# Minibinder mutants against ribosome-binding factor A

The target is ribosome-binding factor A from Acidobacteriota.

Target sequence: MEQRALKHHRERLGEAIREEIGAILEGELGDPRIGLVTVSEVMIASNGKSAIVLVAVAGEEQEAVDTLEGLAAATGYIRHEVAARLGLRVAPELLFRLDQTERYGGRVEELLKRVNKRKKSSR

Starting binder sequence: GDEELREVFAEFAREHPEEARPMIDFARFLAETLEFAYGEEKREERLLYKRVAQAQEKALEEAEQ

Predicted complex (target, then binder):
């Protein structure tokens, strides 16, 4: 089986899991620590046994911390629901991570551009 | 080079001291995420972000002396 085909399959599964987790987060969790959260992306490890779930959390740093704590506590429930809804015998283990790309992605690119400008100046 | 990265980040950290650590953490997050999802496929991009994070960490440590 080609590595490209396996990667494509993992990407499709990641998108399906993202959609199901999004639905669960919309209103199926009762944990008050969980704030306004959106699933940005689900990336499945090459071995297929775990997945990083990138989430964007509205508000300040404390809201993000509280939300990640609540999501970690709900991981078993979310994993079970995802498996049931997608018909998976075993769903990947879910690892929730804060997606800060919108906040810091442009700044990293800006810093790299400033570095490139200095390289051109120094030759 | 790593010297230019350190100088640029040091300027950023002086302008935005509260965001210096988050920027380092974000660069490491990018490197770890690429390794997790892609392994060797995006090795050059992964190594770039690791180098960025290392240069930023060193610059922050020197500034805190």
């Amino acid at each position: 089986m080609e590595q490209r085909a396996l990667k494509h399959h993992r990407e499709r599964l990641g998108e399906a899991i993202r959609e199901e987790i999004g639905a669960i987060l919309e209103g199926e969790l009762g944990d008050p620590r969980i704030g306004l959260v959106t699933v940005s992306e689900v990336m499945i490890a090459s071995n297929g046994k775990s997945a990083i779930v990138l989430v964007a959390v509205a508000g300040e740093e404390q809201e993000a911390v509280d939300t990640l704590e609540g999501l970690a506590a709900a991981t078993g429930y979310i994993r079970h629901e995802v498996a049931a809804r997608l018909g998976l015998r075993v769903a990947p283990e879910l690892l929730f991570r804060l997606d800060q790309t919108e906040r810091y992605g442009g700044r990293v690119e800006e810093l790299l551009k400033r570095v490139n400008k200095r390289k051109k100046s120094s030759r | 080079g790593d010297e230019e990265l350190r100088e640029v980040f040091a300027e950023f950290a002086r302008e935005h001291p509260e965001e210096a650590r988050p920027m380092i953490d974000f660069a490491r997050f990018l490197a770890e995420t690429l390794e997790f999802a892609y392994g060797e496929e995006k090795r050059e991009e992964r190594l770039l972000y690791k180098r960025v994070a290392q240069a930023q960490e060193k610059a922050l440590e020197e500034a805190e002396q």

All structures and binding changes here are computed predictions, unconfirmed by experiment.

## 1. R6E

R6 lies in helix 1 of the starting binder, which cannot be placed reliably on the target. The mutant is expected to be a much stronger binder and becomes the reference. E6 makes no lasting target contact, so the reason is uncertain, but the charge reversal may suit the target's many arginines and lysines.

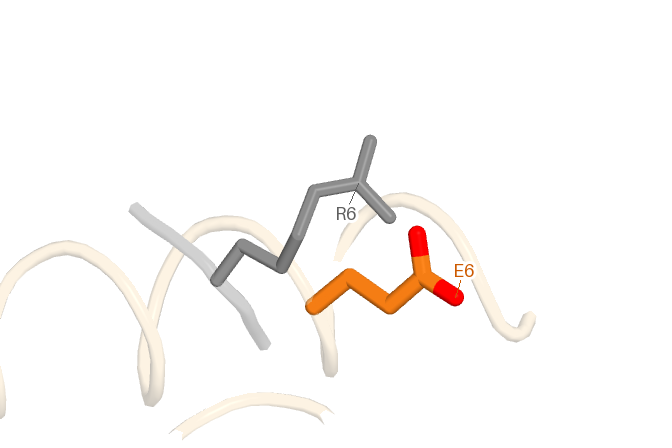
R6E, with the old side chain gray and the new one orange; target residues, blue in other close-ups, are too distant to be drawn. Only one of the repeated predictions is pictured each time, with dashes for its possible hydrogen bonds; only those that persist from model to model count as bonds in the text.

## 2. F26Y + E40D

Binder F26, in helix 2, rests against target Q100, T101, Y104, G105 and V108, while loop residue E40 has no regular partner. The predicted effect is positive, and both mutations are kept. Y26 retains the ring's contacts and adds a hydrogen bond to target T101, whereas D40 stays off the interface. The hydroxyl may help, but it is not tested alone.

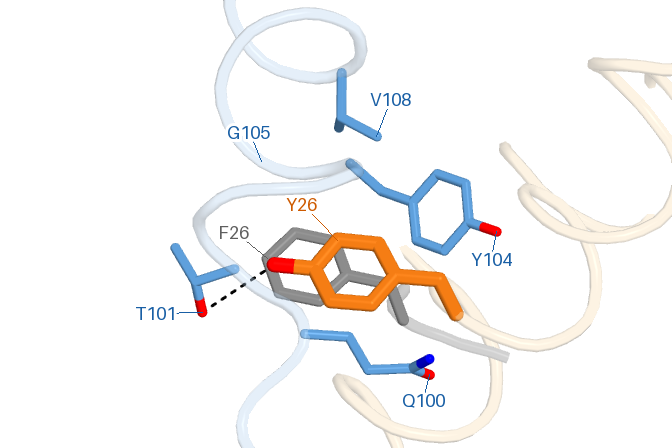
F26Y beside target Q100, T101, Y104, G105 and V108.

## 3. E4W + E11K + F36R + E41Q

In binder helix 1, E4 touches target R118 and K119 and hydrogen-bonds to S122, while E11 forms a salt bridge with R118. Binder F36 lies against target A45, S50, A51 and I52, with a backbone hydrogen bond to S46, and binder E41 pairs with target K7.

The result is a large predicted loss, and the reference stands. No dependable binding mode remains. Removing three acids near basic partners and putting a charge into a largely nonpolar site could each contribute.

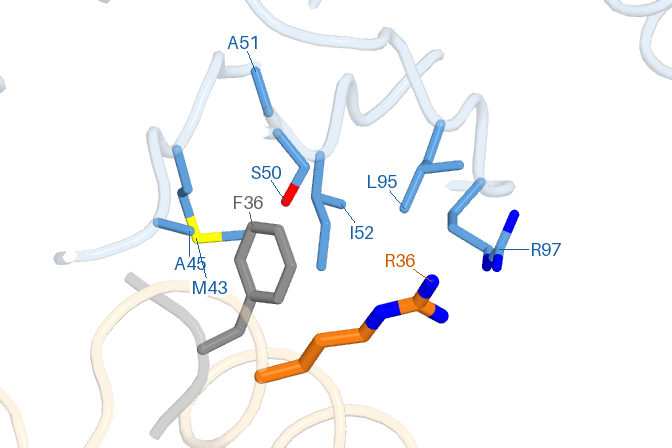
F36R with target M43, A45, S50, A51, I52, L95 and R97.

## 4. H16N + E35Y + A37V + A63L

Of these binder residues, only A37 in helix 2 consistently touches the target, at M43. The mutant is expected to be a stronger binder and is the new reference. V37 still meets target M43, while N16, Y35 and L63 form no persistent contacts. Valine may fit the methionine more snugly, though this mutant cannot separate the four effects.

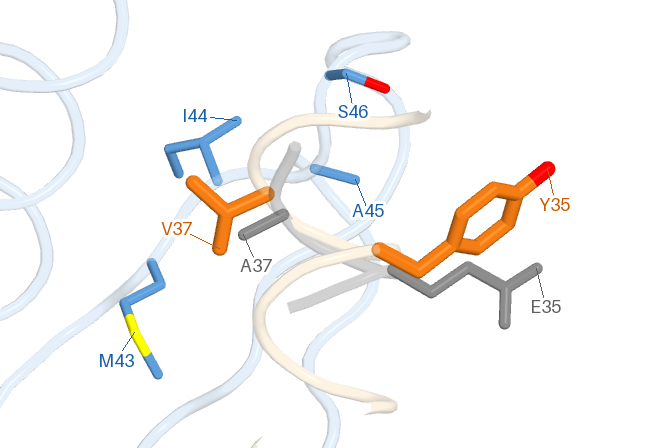
A37V and E35Y near target M43, I44, A45 and S46.

## 5. E11Q + F12L + Y26W + E32A

Binder E11 pairs with target R118, and binder F12 leans on target R107 and L111. Binder Y26 covers the target patch around Y104, and binder E32 grazes target R97. The predicted effect is strongly negative, so none is adopted. The binder loses its well-defined position. A lost salt bridge and two reshaped aromatic contacts are all plausible causes.

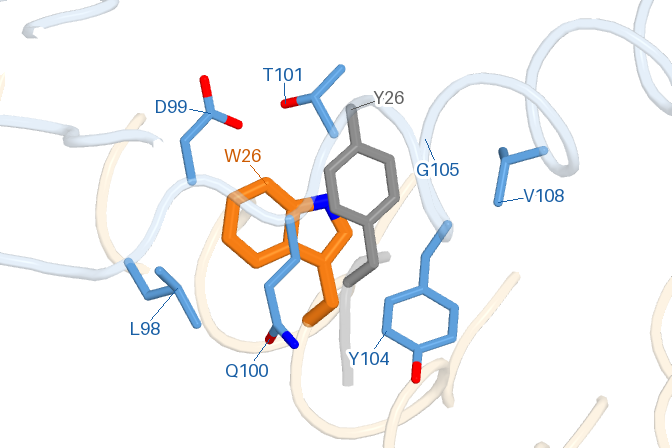
Y26W with target Q100, T101, Y104, G105 and V108.

## 6. F29L + V37H

In binder helix 2, F29 contacts target L54 and R97, and V37 contacts target M43. The pair gives a predicted loss and is dropped. L29 keeps both partners, but H37 trades M43 for contact and a hydrogen bond with target E11. Binder E32 gains contact with target I52, while binder F36 loses its backbone bond to target S46. The new contacts apparently do not make up for the old ones.

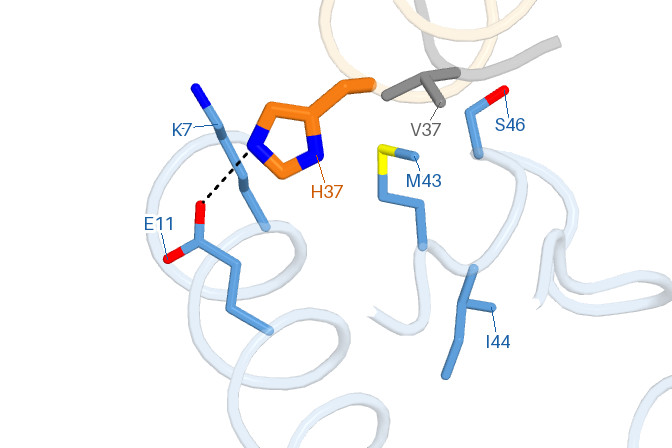
V37H among target K7, E11, M43, I44 and S46.

## 7. L5M + F12L

Both sit in binder helix 1, L5 against target V115 and F12 against target R107 and L111. This mutant is expected to be a far weaker binder, and the reference is unchanged. Its placement on the target becomes uncertain. F12L also appears in mutant 5, which suggests that the ring matters, but neither mutant isolates it.

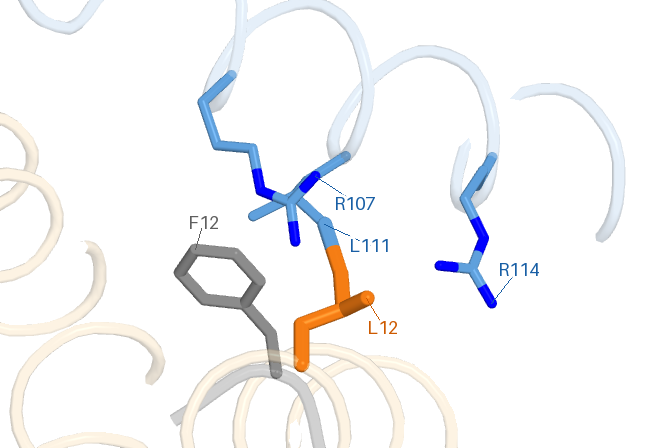
F12L next to target R107, L111 and R114.

## 8. L48A

L48 reaches from binder helix 3 to target L112. A large predicted loss follows, so leucine stays. A48 no longer reaches the target, and binder E4, F9 and M23 lose contact with target R118, V115 and L111, respectively. A long side chain here may help seat the neighboring helices.

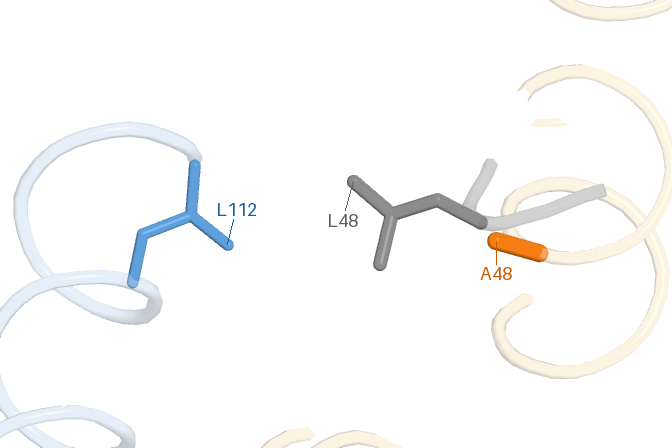
L48A opposite target L112.

## 9. A27V

Binder A27, in helix 2, has no consistent target contact. The predicted effect is negative, and alanine is retained. V27 just brushes target V108. Binder L5, F9 and E32 gain contacts with target L112, V108 and R97, respectively, but binder E4 and E7 let go of target R118, and binder F9 leaves target V115. The added bulk probably shifts how the helices sit.

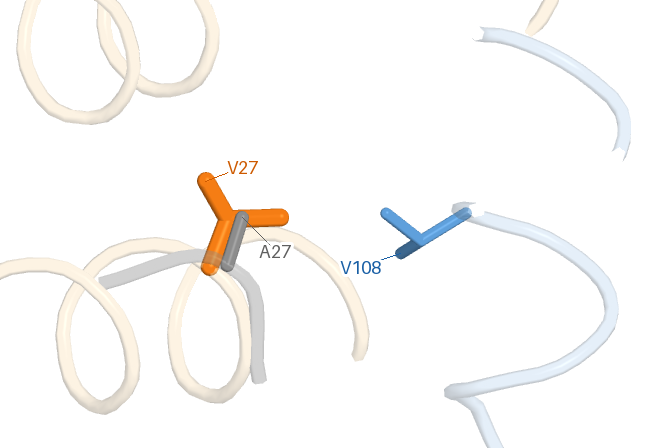
A27V near target V108.

## 10. E7R + F29Y + F36W + L48F

Binder E7 forms a salt bridge with target R118. Binder F29 touches target L54 and R97, binder F36 fills the site lined by target A45, S50, A51, I52 and L95, and binder L48 meets target L112. The combination brings a large predicted loss and is set aside.

R7 has no partner. Y29 keeps R97 and hydrogen-bonds to the target L98 backbone but loses L54. W36 holds only I52 and L95, without the backbone bond to target S46, while F48 still meets L112. Contacts along binder helix 1 also rearrange. The charge reversal and the larger rings may both be responsible.

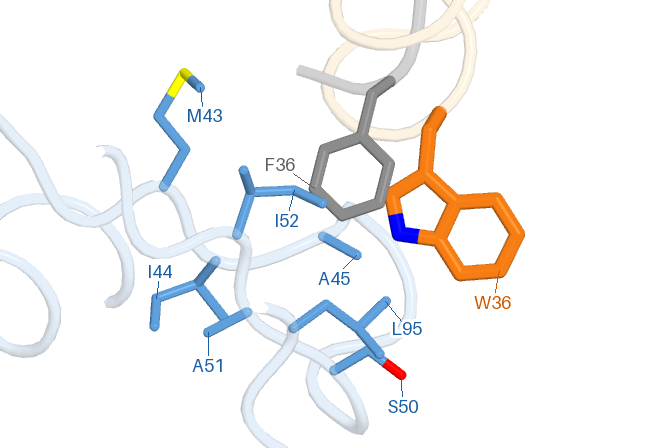
F36W with target A45, S50, A51, I52 and L95.

## 11. E7Q + L48R

In the reference, binder E7 pairs with target R118, and binder L48 touches target L112. Predicted binding is about the same, and the reference stays. Q7 only skims R118, and R48 sits near the like charge of target K119. These contacts look less favorable and do not explain the outcome. The E7 salt bridge may be dispensable, and arginine's long chain may stand in for leucine in a way alanine cannot.

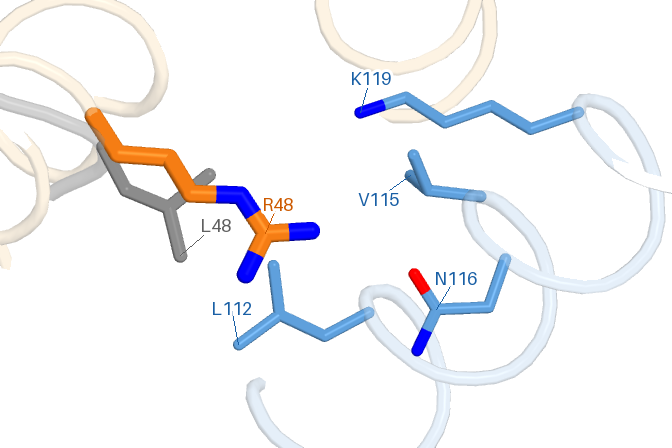
L48R near target L112, V115, N116 and K119.

## 12. F29L

Binder F29 lies against target L54 and R97. With this mutation alone, the design is expected to be a weaker binder, so phenylalanine remains. L29 touches only R97, binder M23 loses target L111, and binder F36 loses its backbone bond to target S46. That bond also disappears in mutant 6, suggesting that the ring helps hold helix 2 in place.

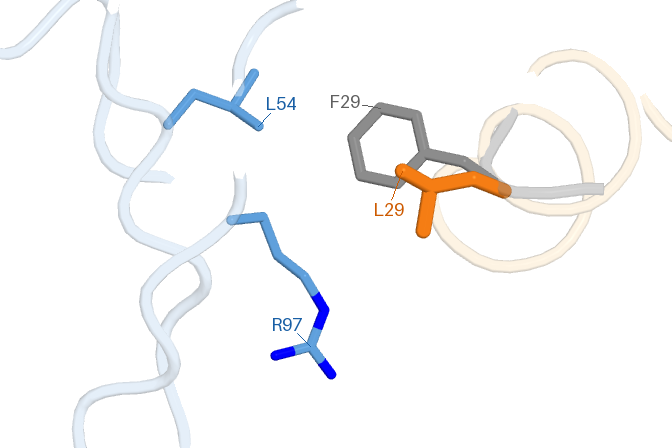
F29L beside target L54 and R97.

## 13. G1F + E32R

The binder's N-terminal G1 makes glancing contact with target K119, as does binder E32 with target R97. The predicted effect is strongly negative, and neither is kept. F1 settles against target V115 and K119, while R32 has no stable partner. Repulsion between binder R32 and target R97 is possible, but the contacts do not establish a cause.

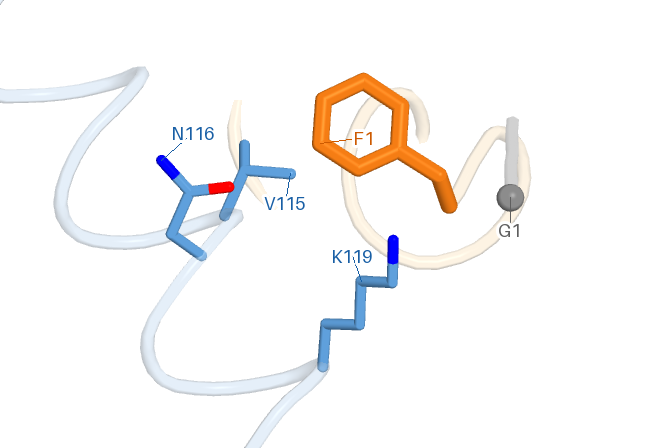
G1F with target V115, N116 and K119.

## 14. Y26Q

Binder Y26 spans target Q100, T101, Y104, G105 and V108. The swap produces a large predicted loss, and tyrosine stays. The mutant has no reliable placement on the target. Glutamine can form hydrogen bonds but lacks the broad, flat ring that probably suits the surface around target G105.

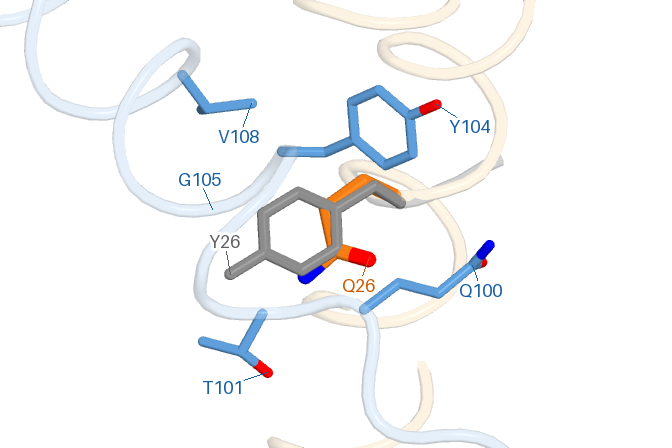
Y26Q facing target Q100, T101, Y104, G105 and V108.

## 15. V8L

V8, in binder helix 1, nestles among target L111, R114, V115 and R118. The mutant is expected to be a much weaker binder and is not carried forward. A clear binding mode is no longer found. Leucine is also hydrophobic, so its extra length probably overcrowds a tight site.

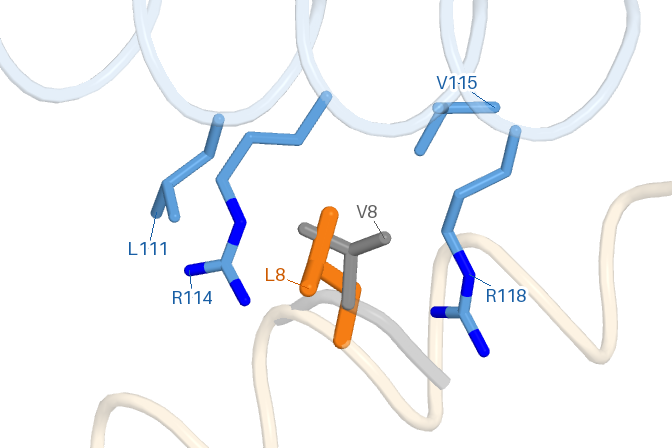
V8L among target L111, R114, V115 and R118.

## 16. V37A

Binder V37 touches target M43, and this mutation restores the starting residue. The predicted effect is negative, so valine is kept. A37 still meets M43, but binder F36 loses target L95. The reversion supports a contribution from A37V in mutant 4, perhaps through fuller packing that steadies F36.

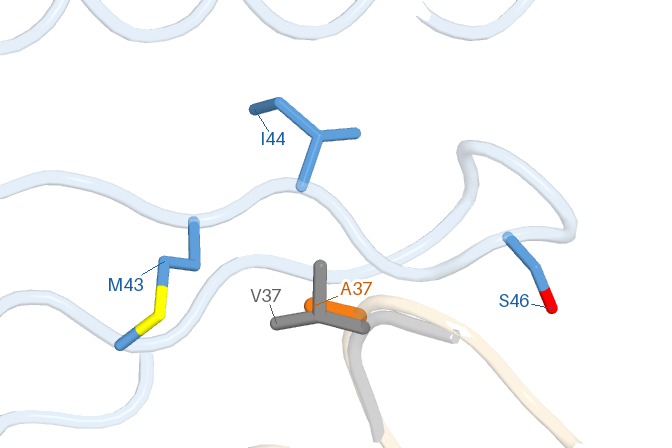
V37A near target M43, I44 and S46.

## 17. G1S + Y38A

Binder G1 lightly touches target K119, and Y38 in binder helix 2 rests on target K7. Together the mutations give a large predicted loss, leaving the reference in place. S1 grazes target V115, and A38 loses its hold on the target. Binder F9 and F36 also lose target V115 and L95, respectively. Removing the ring is a plausible cause, though G1S may contribute.

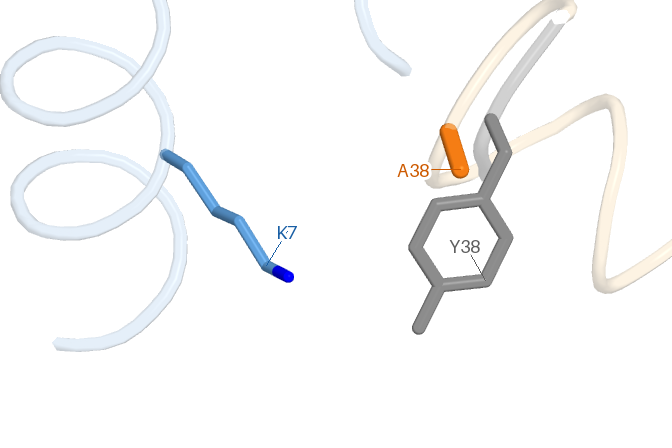
Y38A opposite target K7.

## 18. L5K + F36M

Binder L5 contacts target V115, while binder F36 occupies the site between target A45 and L95. A much weaker binder is expected, and both mutations are discarded. K5 still touches V115, but binder E4 loses target R118 and K119, and binder E7 loses its salt bridge. M36 hydrogen-bonds to target S46 through its backbone but packs only against I52. An extra positive charge near the basic helix and an underfilled site could both be costly.

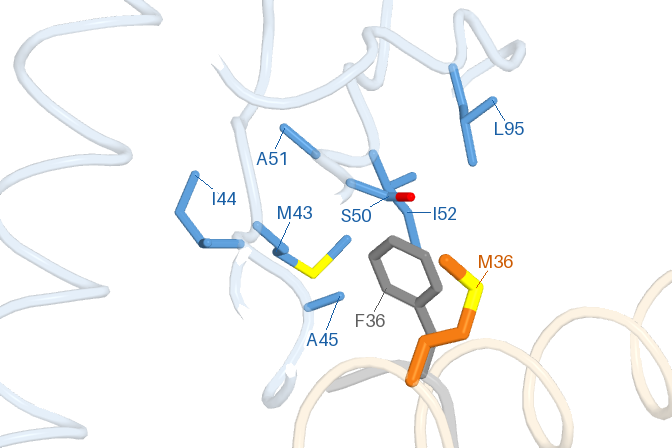
F36M with target A45, S50, A51, I52 and L95.

## 19. L34T + Q56F

Neither L34 in binder helix 2 nor Q56 in helix 3 has a lasting target contact. The pair yields a predicted gain and becomes the reference. T34 stays off the interface, and F56 only brushes target L111. Binder M23 exchanges target L111 for Y104, and binder F36 adds target I44. The benefit may come from repacking within the binder, but neither mutation is isolated.

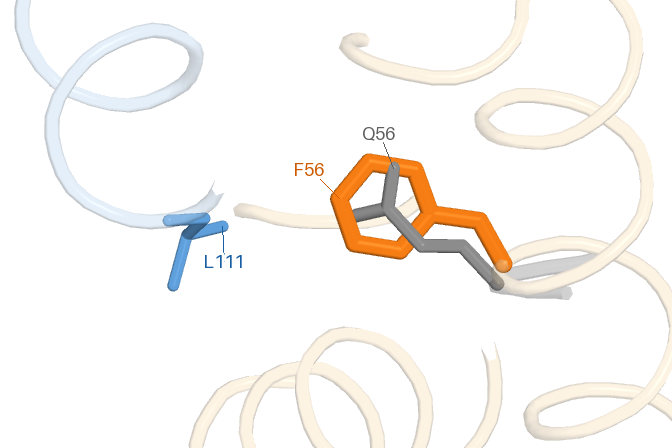
Q56F near target L111.

## What the predictions favor

Mutant 19 is the best design overall, carrying R6E + H16N + F26Y + L34T + E35Y + A37V + E40D + Q56F + A63L. It has a confidently modelled interface and is expected to be a much stronger binder than the start.

Final binder sequence: GDEELEEVFAEFARENPEEARPMIDYARFLAETTYFVYGDEKREERLLYKRVAQAFEKALEELEQ

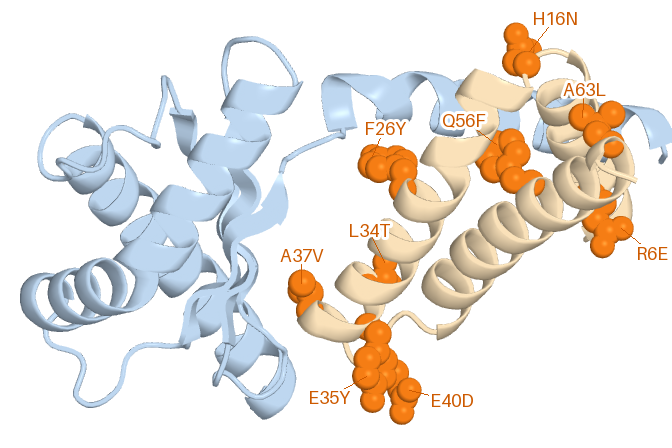
The final complex, with the target pale blue, the binder pale orange and side chains that differ from the start as orange spheres.

Along the target helix from Y104 to K119, the predictions favor hydrophobic contacts bordered by acids. Binder position 8 prefers compact valine, and position 26 an aromatic ring, although the tyrosine's hydrogen bond does not persist in the final model. Binder L5, F9, F12 and M23 extend this surface, and position 48 appears to need a long side chain. Binder E7 and E11 pair with target R118, E19 with R107 and E41 with K7, though E7 seems replaceable by glutamine.

On the target's strands, the favored binder residues are phenylalanine at 29 against target L54, valine at 37 against target M43, and phenylalanine at 36 in the site around target I52, with its backbone bonded to target S46. The evidence for F12 and F36 comes from modelled contacts and combined mutations only.

The predictions argue against enlarging binder V8 or A27, shrinking V37 or L48, and removing the rings at 26 and 29. Replacing interface acids with basic residues also looks unfavorable, although it is only tested alongside other mutations.